Side-chain replacements in a nanobody against a Shinella DUF982 protein

The target is a DUF982 domain-containing protein from Shinella.

Target sequence: MKRGQWSEPVTFETQRHGQYRTIASAEEAAGVLIGQWPREDGKALRKACKACLDALEGLGDAETARRAFLRAADEAKVYTCDRDEMPTVRPGED

Starting nanobody, numbered sequentially along the chain: QVQLVESGGGLVQAGGSLTLSCVASGRTISKYAVGWFRQAPGKEREFVAAIYIIVGRTNYADSVKGRFTISRDDAKNTVYLQMNSLKPEETAVYYCAARRKFNLYFRAEDFDYWGQGTQVTVSS

In silico complex, binder last:
Amino acid sequence: MKRGQWSEPVTFETQRHGQYRTIASAEEAAGVLIGQWPREDGKALRKACKACLDALEGLGDAETARRAFLRAADEAKVYTCDRDEMPTVRPGED
Amino acid sequence: QVQLVESGGGLVQAGGSLTLSCVASGRTISKYAVGWFRQAPGKEREFVAAIYIIVGRTNYADSVKGRFTISRDDAKNTVYLQMNSLKPEETAVYYCAARRKFNLYFRAEDFDYWGQGTQVTVSS
């Protein structure tokens, strides 16, 4: 079991409309925030990057990084699904 | 692409101080780790200090802790290295380097962009 692993994953819409990705760790979240994120700065983005780095260094817990990632998604207007809300391919579509 | 230009090197007496600057151009460096490496003649580049720009988290080689301070000025897209209590063995070419990854270790091969280097000479 890796340090920084979340018990509940996060699924979010990438910058490509209709494309979703699921992450389950502070390491994966850091990669998303640094690499494939619609904002280059922001208060919640900064806090999420800090929380992820803390978790990777053993200075913070993984769930703090998960919550901070969700707040960064809200700031960036990135759609996320909770555990009870799964992204789907639209059934019956042409 | 990020271009890095160092300045501020020169000759200083042992025990003296010097400030290096690294100006980035081409794009903002907010999501980068920016740092300093140094290379004395006949030796490999060694890590000196780095800062994760977006969070302000700093890391230092053990040999410089307490004497060197890395900082940033986001408006100028610039990173500074304040070097105090300099020692003759710190004579080297100092390089600014940048990478776009959160990594716990600072090895030269992990950095993608490099400046041209600036000479620091510490006399006895």
């Amino acid at each position: 079991m890796k340090r920084g692993q979340w018990s509940e994953p996060v699924t979010f819409e990438t910058q490509r409309h209709g494309q979703y990705r699921t992450i389950a760790s502070a390491e994966e979240a850091a990669g998303v925030l640094i690499g494939q994120w619609p904002r280059e700065d922001g208060k919640a983005l900064r806090k999420a990057c800090k929380a992820c780095l803390d978790a990777l260094e053993g200075l913070g817990d993984a769930e703090t990084a998960r919550r901070a990632f969700l707040r960064a998604a809200d700031e960036a207007k990135v759609y996320t699904c909770d555990r009870d809300e799964m992204p789907t391919v639209r059934p019956g579509e042409d | 692409q990020v271009q890095l230009v160092e300045s501020g090197g020169g000759l200083v007496q042992a025990g003296g101080s010097l400030t290096l600057s690294c100006v980035a151009s081409g794009r903002t460096i907010s999501k980068y780790a920016v740092g300093w490496f140094r290379q004395a003649p006949g030796k490999e580049r060694e890590f000196v200090a780095a800062i994760y720009i977006i969070v302000g988290r700093t890391n230092y080689a053990d040999s410089v802790k307490g004497r060197f301070t890395i900082s940033r000025d986001d408006a100028k897209n610039t990173v500074y290295l304040q070097m105090n209590s300099l020692k003759p063995e710190e004579t080297a070419v100092y390089y600014c380097a940048a990478r776009r990854k959160f990594n716990l270790y600072f090895r030269a091969e992990d950095f993608d962009y490099w400046g041209q280097g600036t000479q620091v000479t510490v006399s006895s």

All structures and all gains or losses in binding are computed predictions that no measurement has confirmed.

The first mutant combines S30D, Y52W and R57S, and is predicted to bind far worse than the starting nanobody. Originally, the binder's Ser30 hydrogen bonds to the backbone of target Glu40, Tyr52 and Arg57 rest on target Leu53, and Arg57 forms salt bridges with target Asp54 and Glu57. The mutant cannot be placed reliably, so its contacts are unknown, but serine cannot keep those bridges and aspartate may repel Glu40. The start remains the parent sequence, the design on which new replacements are made.

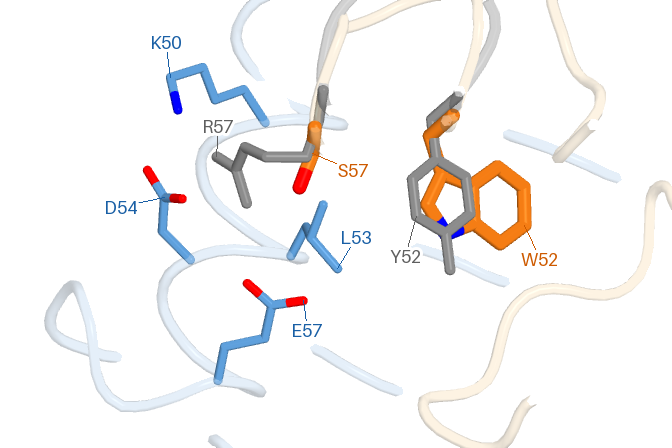
R57S and Y52W near target Lys50, Leu53, Asp54 and Glu57, with old side chains gray, new ones orange and target residues blue. Only one of the repeated predictions is pictured each time, with dashes for its possible hydrogen bonds; only those that persist from model to model count as bonds in the text.

S30N, in the CDR1 loop, is predicted to boost binding. Asparagine makes a hydrogen bond to the backbone of target Glu40 just as serine does, so the contacts do not explain the gain. This mutant becomes the parent sequence.

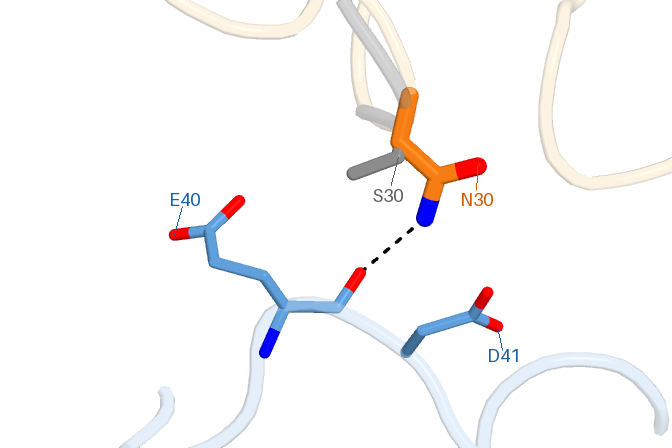
S30N beside target Glu40 and Asp41.

With N30R and R100Q, predicted binding is essentially unchanged. The binder's Arg30 trades the backbone hydrogen bond for a salt bridge with target Asp41, though it approaches the positive target Arg46. In CDR3, Gln100 keeps a hydrogen bond to the backbone of target Ile34 but loses arginine's bridge to Glu40. Gain and loss may cancel, and neither replacement is kept.

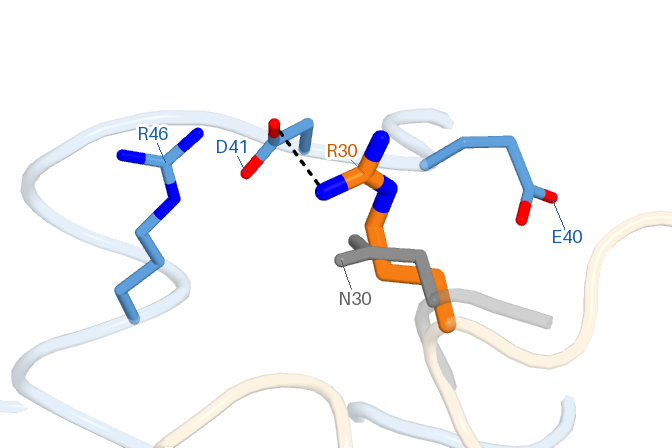
N30R among target Glu40, Asp41 and Arg46.

The CDR2 pair I54L and R57K is expected to reduce affinity. Like isoleucine, the binder's Leu54 lies against target Leu45, Arg46 and Cys49, and its backbone adds a hydrogen bond to Arg46. Lys57 still reaches target Leu53 and Glu57 but no longer pairs with Asp54. Arginine's broad charged group may span the acids better, although the leucine could share the blame. The parent sequence stands.

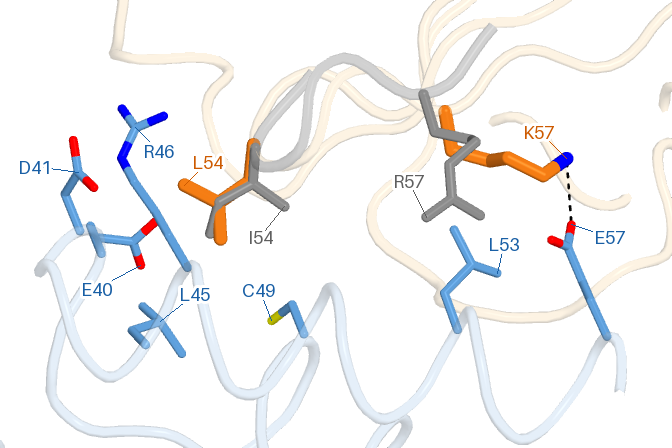
I54L and R57K with target Leu45, Arg46, Cys49, Leu53 and Glu57.

A mutant carrying K31R, Y52R and F102L outperforms the parent sequence in silico. The binder's Arg31 hydrogen bonds to the backbone of target Leu33 and Ile34, where lysine uses Leu33 and Arg39, and it gains a salt bridge with Glu40 as binder Arg100 loses its own. Arg52 preserves tyrosine's contact with target Leu53 and adds a bridge to Glu57. Leu102 covers the same nonpolar patch as phenylalanine: target Ala30, Ile34, Cys49 and Leu53. Nearby, binder Asn103 settles on target Leu56 while binder Leu104 leaves the surface. Better charge pairing is a plausible cause, but no replacement can be credited separately. All three are carried forward.

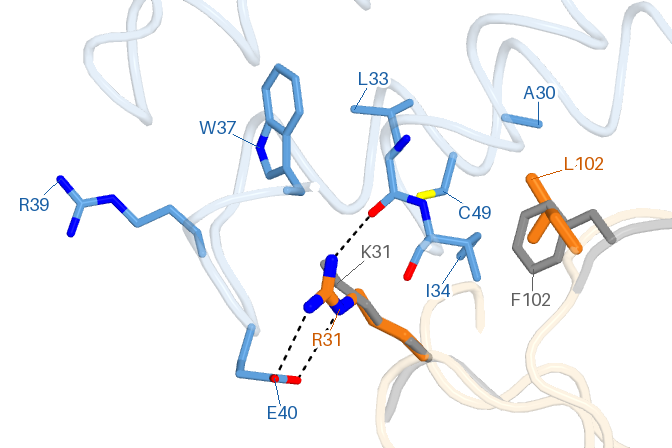
K31R and F102L with target Ala30, Leu33, Ile34, Arg39, Glu40 and Cys49.

Together, I54L, V55I and K101R are predicted to diminish binding greatly. Binder positions 54 and 55 both come off target Cys49, with Leu54 shifting toward target Asp41 and Ile55 touching only Arg46. The bridge from binder Arg52 to target Glu57 also disappears, while position 101 still only grazes target Ile34. The reshaped side chains may unseat CDR2 from the target helix, and the mutant is dropped.

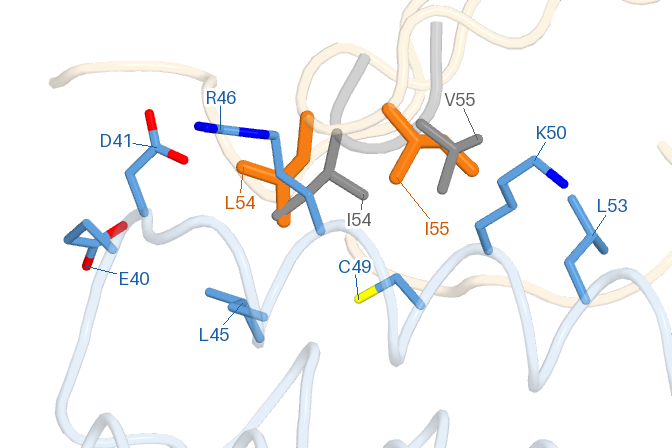
I54L and V55I near target Asp41, Leu45, Arg46, Cys49 and Lys50.

Predicted binding is sharply reduced by R27Q, L102I and N103E. Binder position 27 has no stable contact either way. Ile102 loses target Cys49, Glu103 leaves target Leu56, and binder Arg52 parts from target Leu53 and Glu57. Isoleucine branches closer to the backbone than leucine and may fit the patch poorly, though the added negative charge could matter too. None is retained.

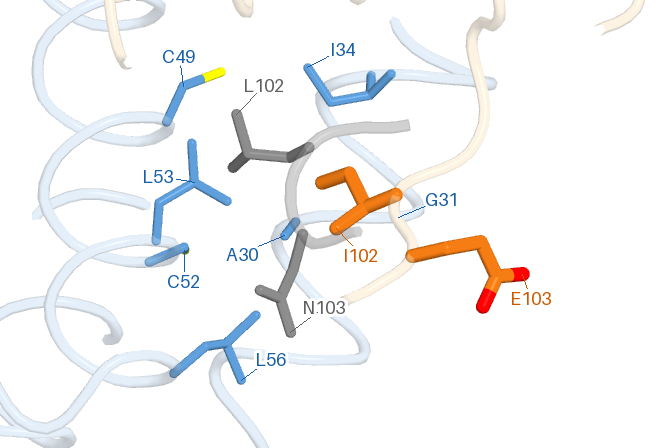
L102I and N103E facing target Ala30, Ile34, Cys49, Leu53 and Leu56.

V34I leaves predicted binding about the same. This binder position has no persistent target contact with either side chain, which may explain its tolerance. A hydrogen bond appears between binder Asn30 and target Arg46 without evident benefit, and the parent sequence keeps valine.

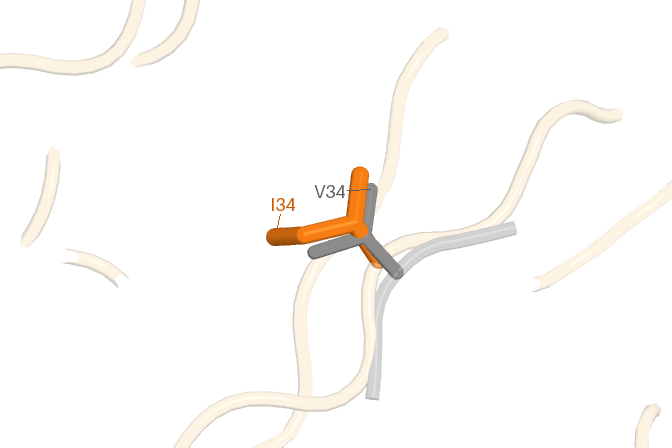
V34I in the binder, with no target residue close enough to draw.

The combination of I54L, L102V and N103A underperforms by a wide margin in silico. The binder's Leu54 misses target Cys49, the shorter Val102 reaches neither Cys49 nor Leu53, and Ala103 gives up target Leu56. Binder Arg52 again loses target Leu53 and Glu57. Smaller CDR3 side chains probably leave the helix poorly covered, and the mutant is set aside.

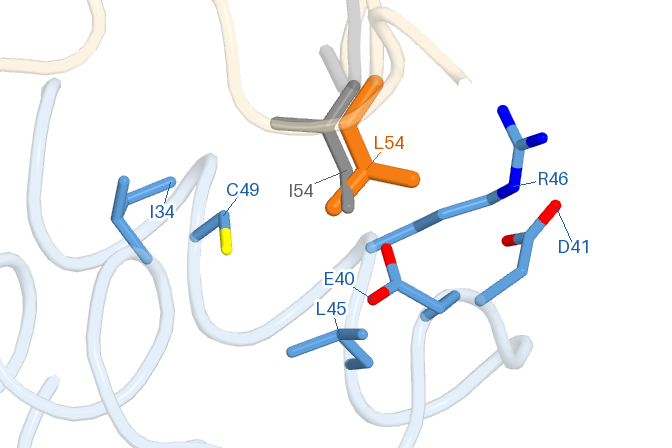
I54L beside target Leu45, Arg46 and Cys49.

K101R alone is predicted to bind worse. Lysine and arginine both merely brush target Ile34, so the contacts offer no explanation. Lys101 stays in the binder.

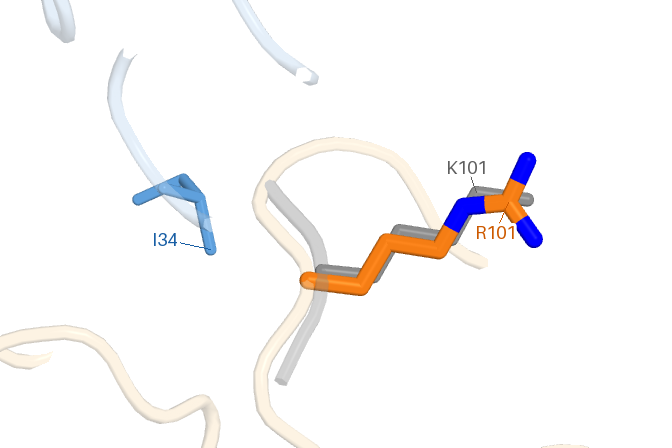
K101R next to target Ile34.

Combining R57K, K101R and L102I is expected to reduce affinity severely, and no dependable bound arrangement emerges. In the parent sequence, Arg57 pairs with target Asp54 and Glu57, and Leu102 covers the nonpolar patch. K101R is already unfavorable alone, and disturbing those contacts may add to its cost. The mutant is discarded.

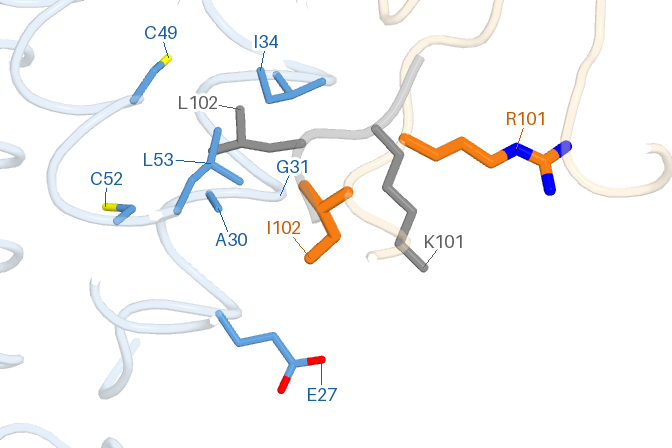
L102I and K101R near target Ala30, Ile34, Cys49 and Leu53.

The mutant with R31A, R52Y and I54Q is predicted to bind much worse, and its position on the target is uncertain. Alanine cannot reproduce the side-chain hydrogen bonds and salt bridge of binder Arg31, tyrosine has no charge to pair with target Glu57, and glutamine would bring a polar group to target Leu45 and Cys49. Any of these may contribute, and the parent sequence is unchanged.

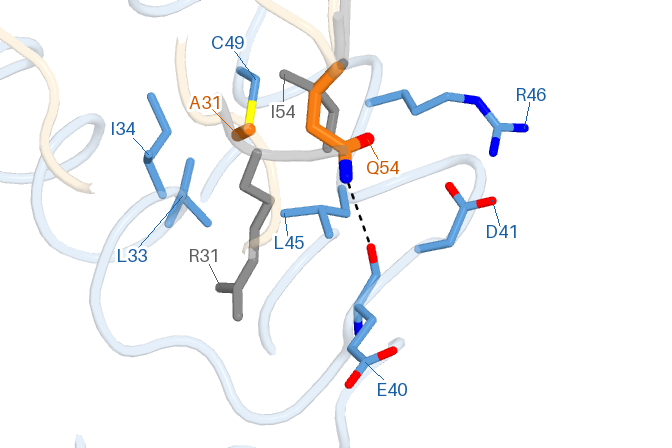
R31A and I54Q with target Leu33, Ile34, Glu40, Leu45, Arg46 and Cys49.

R31K, R57Q and L102Y together bring a large drop in predicted binding, with no trustworthy model of the complex. Lysine at binder position 31 is accommodated in the starting design, so suspicion falls more on the others. Glutamine cannot form salt bridges with target Asp54 and Glu57, and tyrosine may push a hydroxyl into the nonpolar patch. This mutant goes no further.

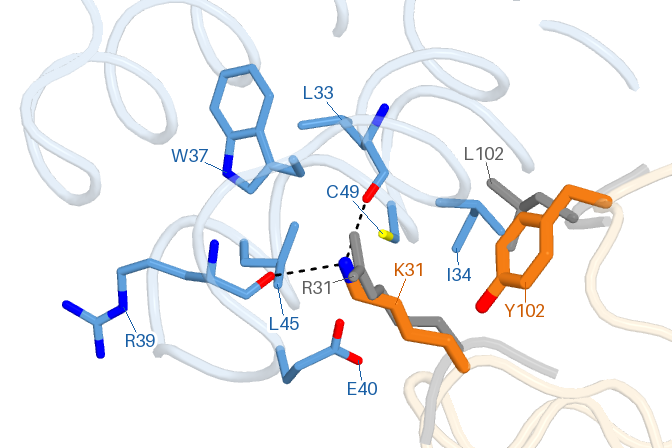
R31K and L102Y among target Leu33, Ile34, Arg39, Glu40 and Cys49.

With V55L, R57T and L102I, the nanobody underperforms heavily in silico and finds no convincing placement. Threonine removes the charge facing target Asp54 and Glu57, while the other replacements reshape side chains that meet target Cys49. Both charge pairing and fit may suffer, and the parent sequence is retained.

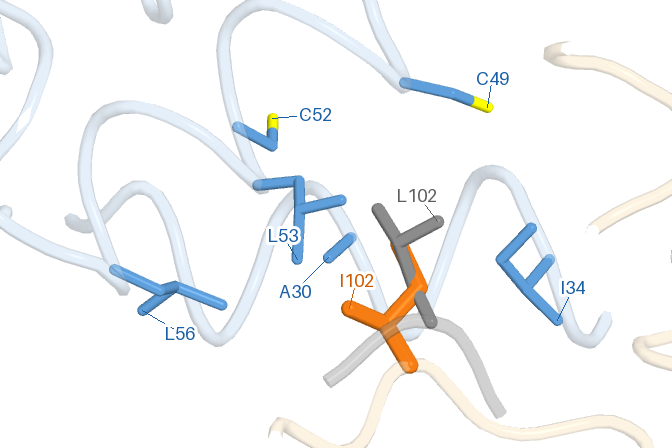
L102I facing target Ala30, Ile34, Cys49 and Leu53.

N30H with R31H is predicted to diminish binding. The binder's His30 moves its hydrogen bond from target Glu40 to Asp41. His31 still touches target Ile34 and Glu40 and bonds to the Glu40 backbone, but lacks arginine's salt bridge and its bonds to the Leu33 and Ile34 backbone. Histidine, shorter and mostly neutral, may suit this acidic loop less well. The pair is not adopted.

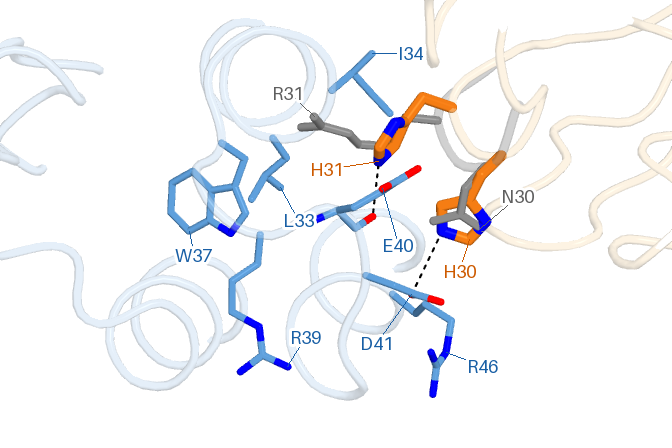
R31H and N30H near target Leu33, Ile34, Glu40 and Asp41.

Predicted binding is reduced by V55I alone. Both side chains lie against target Cys49 and Lys50, so no lost contact accounts for it, though the extra carbon may crowd a close fit. The binder keeps Val55.

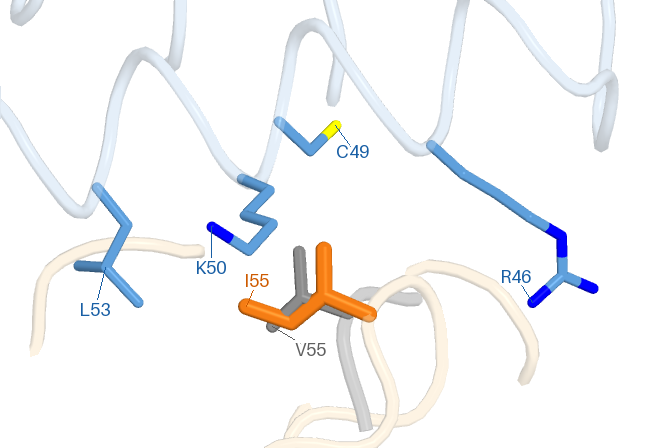
V55I beside target Arg46, Cys49, Lys50 and Leu53.

Pairing N30R with R31K is expected to enhance affinity. The binder's Arg30 gives up a backbone hydrogen bond to lie along target Glu40 and Asp41, forming a salt bridge with Asp41. Lys31 returns to the backbone of target Leu33 and Arg39, and the bridge to Glu40 passes from binder position 31 back to Arg100. Both acids now have a positive partner, unlike in the earlier N30R mutant with R100Q, which may explain the different result. This mutant becomes the parent sequence.

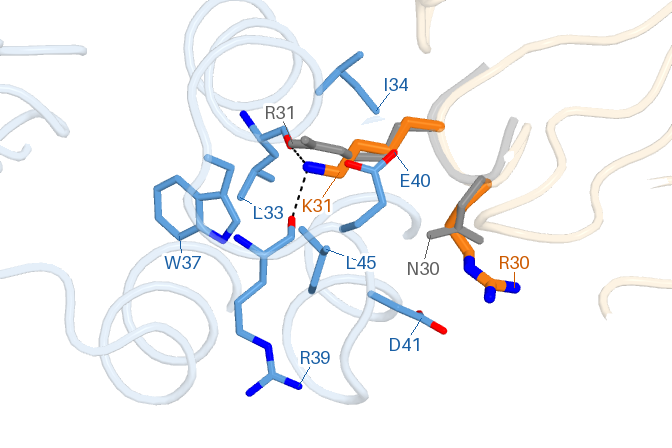
R31K and N30R with target Leu33, Ile34, Arg39, Glu40 and Asp41.

That mutant is the best design overall. It differs from the start by S30R, Y52R and F102L, has a confidently modelled interface, and is predicted to bind far better.

Final sequence: QVQLVESGGGLVQAGGSLTLSCVASGRTIRKYAVGWFRQAPGKEREFVAAIRIIVGRTNYADSVKGRFTISRDDAKNTVYLQMNSLKPEETAVYYCAARRKLNLYFRAEDFDYWGQGTQVTVSS

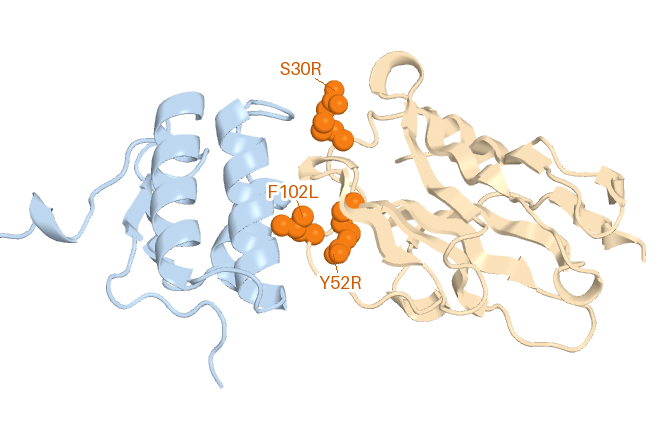
The whole final complex, with the target pale blue, the binder pale orange and side chains that differ from the start as orange spheres.

The predictions favor a binder that sets positive charges on either side of a closely fitted nonpolar center. At the target's acidic loop, they favor binder Arg30 and Arg100 pairing with target Asp41 and Glu40, while binder Lys31 donates hydrogen bonds to the target backbone. Along the helix, they favor arginine at binder positions 52 and 57, long enough to lie over target Leu53 and reach Glu57, with Arg57 also reaching target Asp54. In the center, around target Cys49, they favor binder Ile54, Val55 and Leu102, with Asn103 on target Leu56 at the edge. Most of these preferences come from combined replacements, so they are best read as a set.

The predictions argue against shortening or neutralizing binder Arg57, placing histidines at positions 30 and 31, and assuming that similar side chains are interchangeable. V55I and K101R each lower predicted binding alone, and every mutant with leucine or glutamine at binder position 54, or isoleucine, valine or tyrosine at 102, underperforms in silico.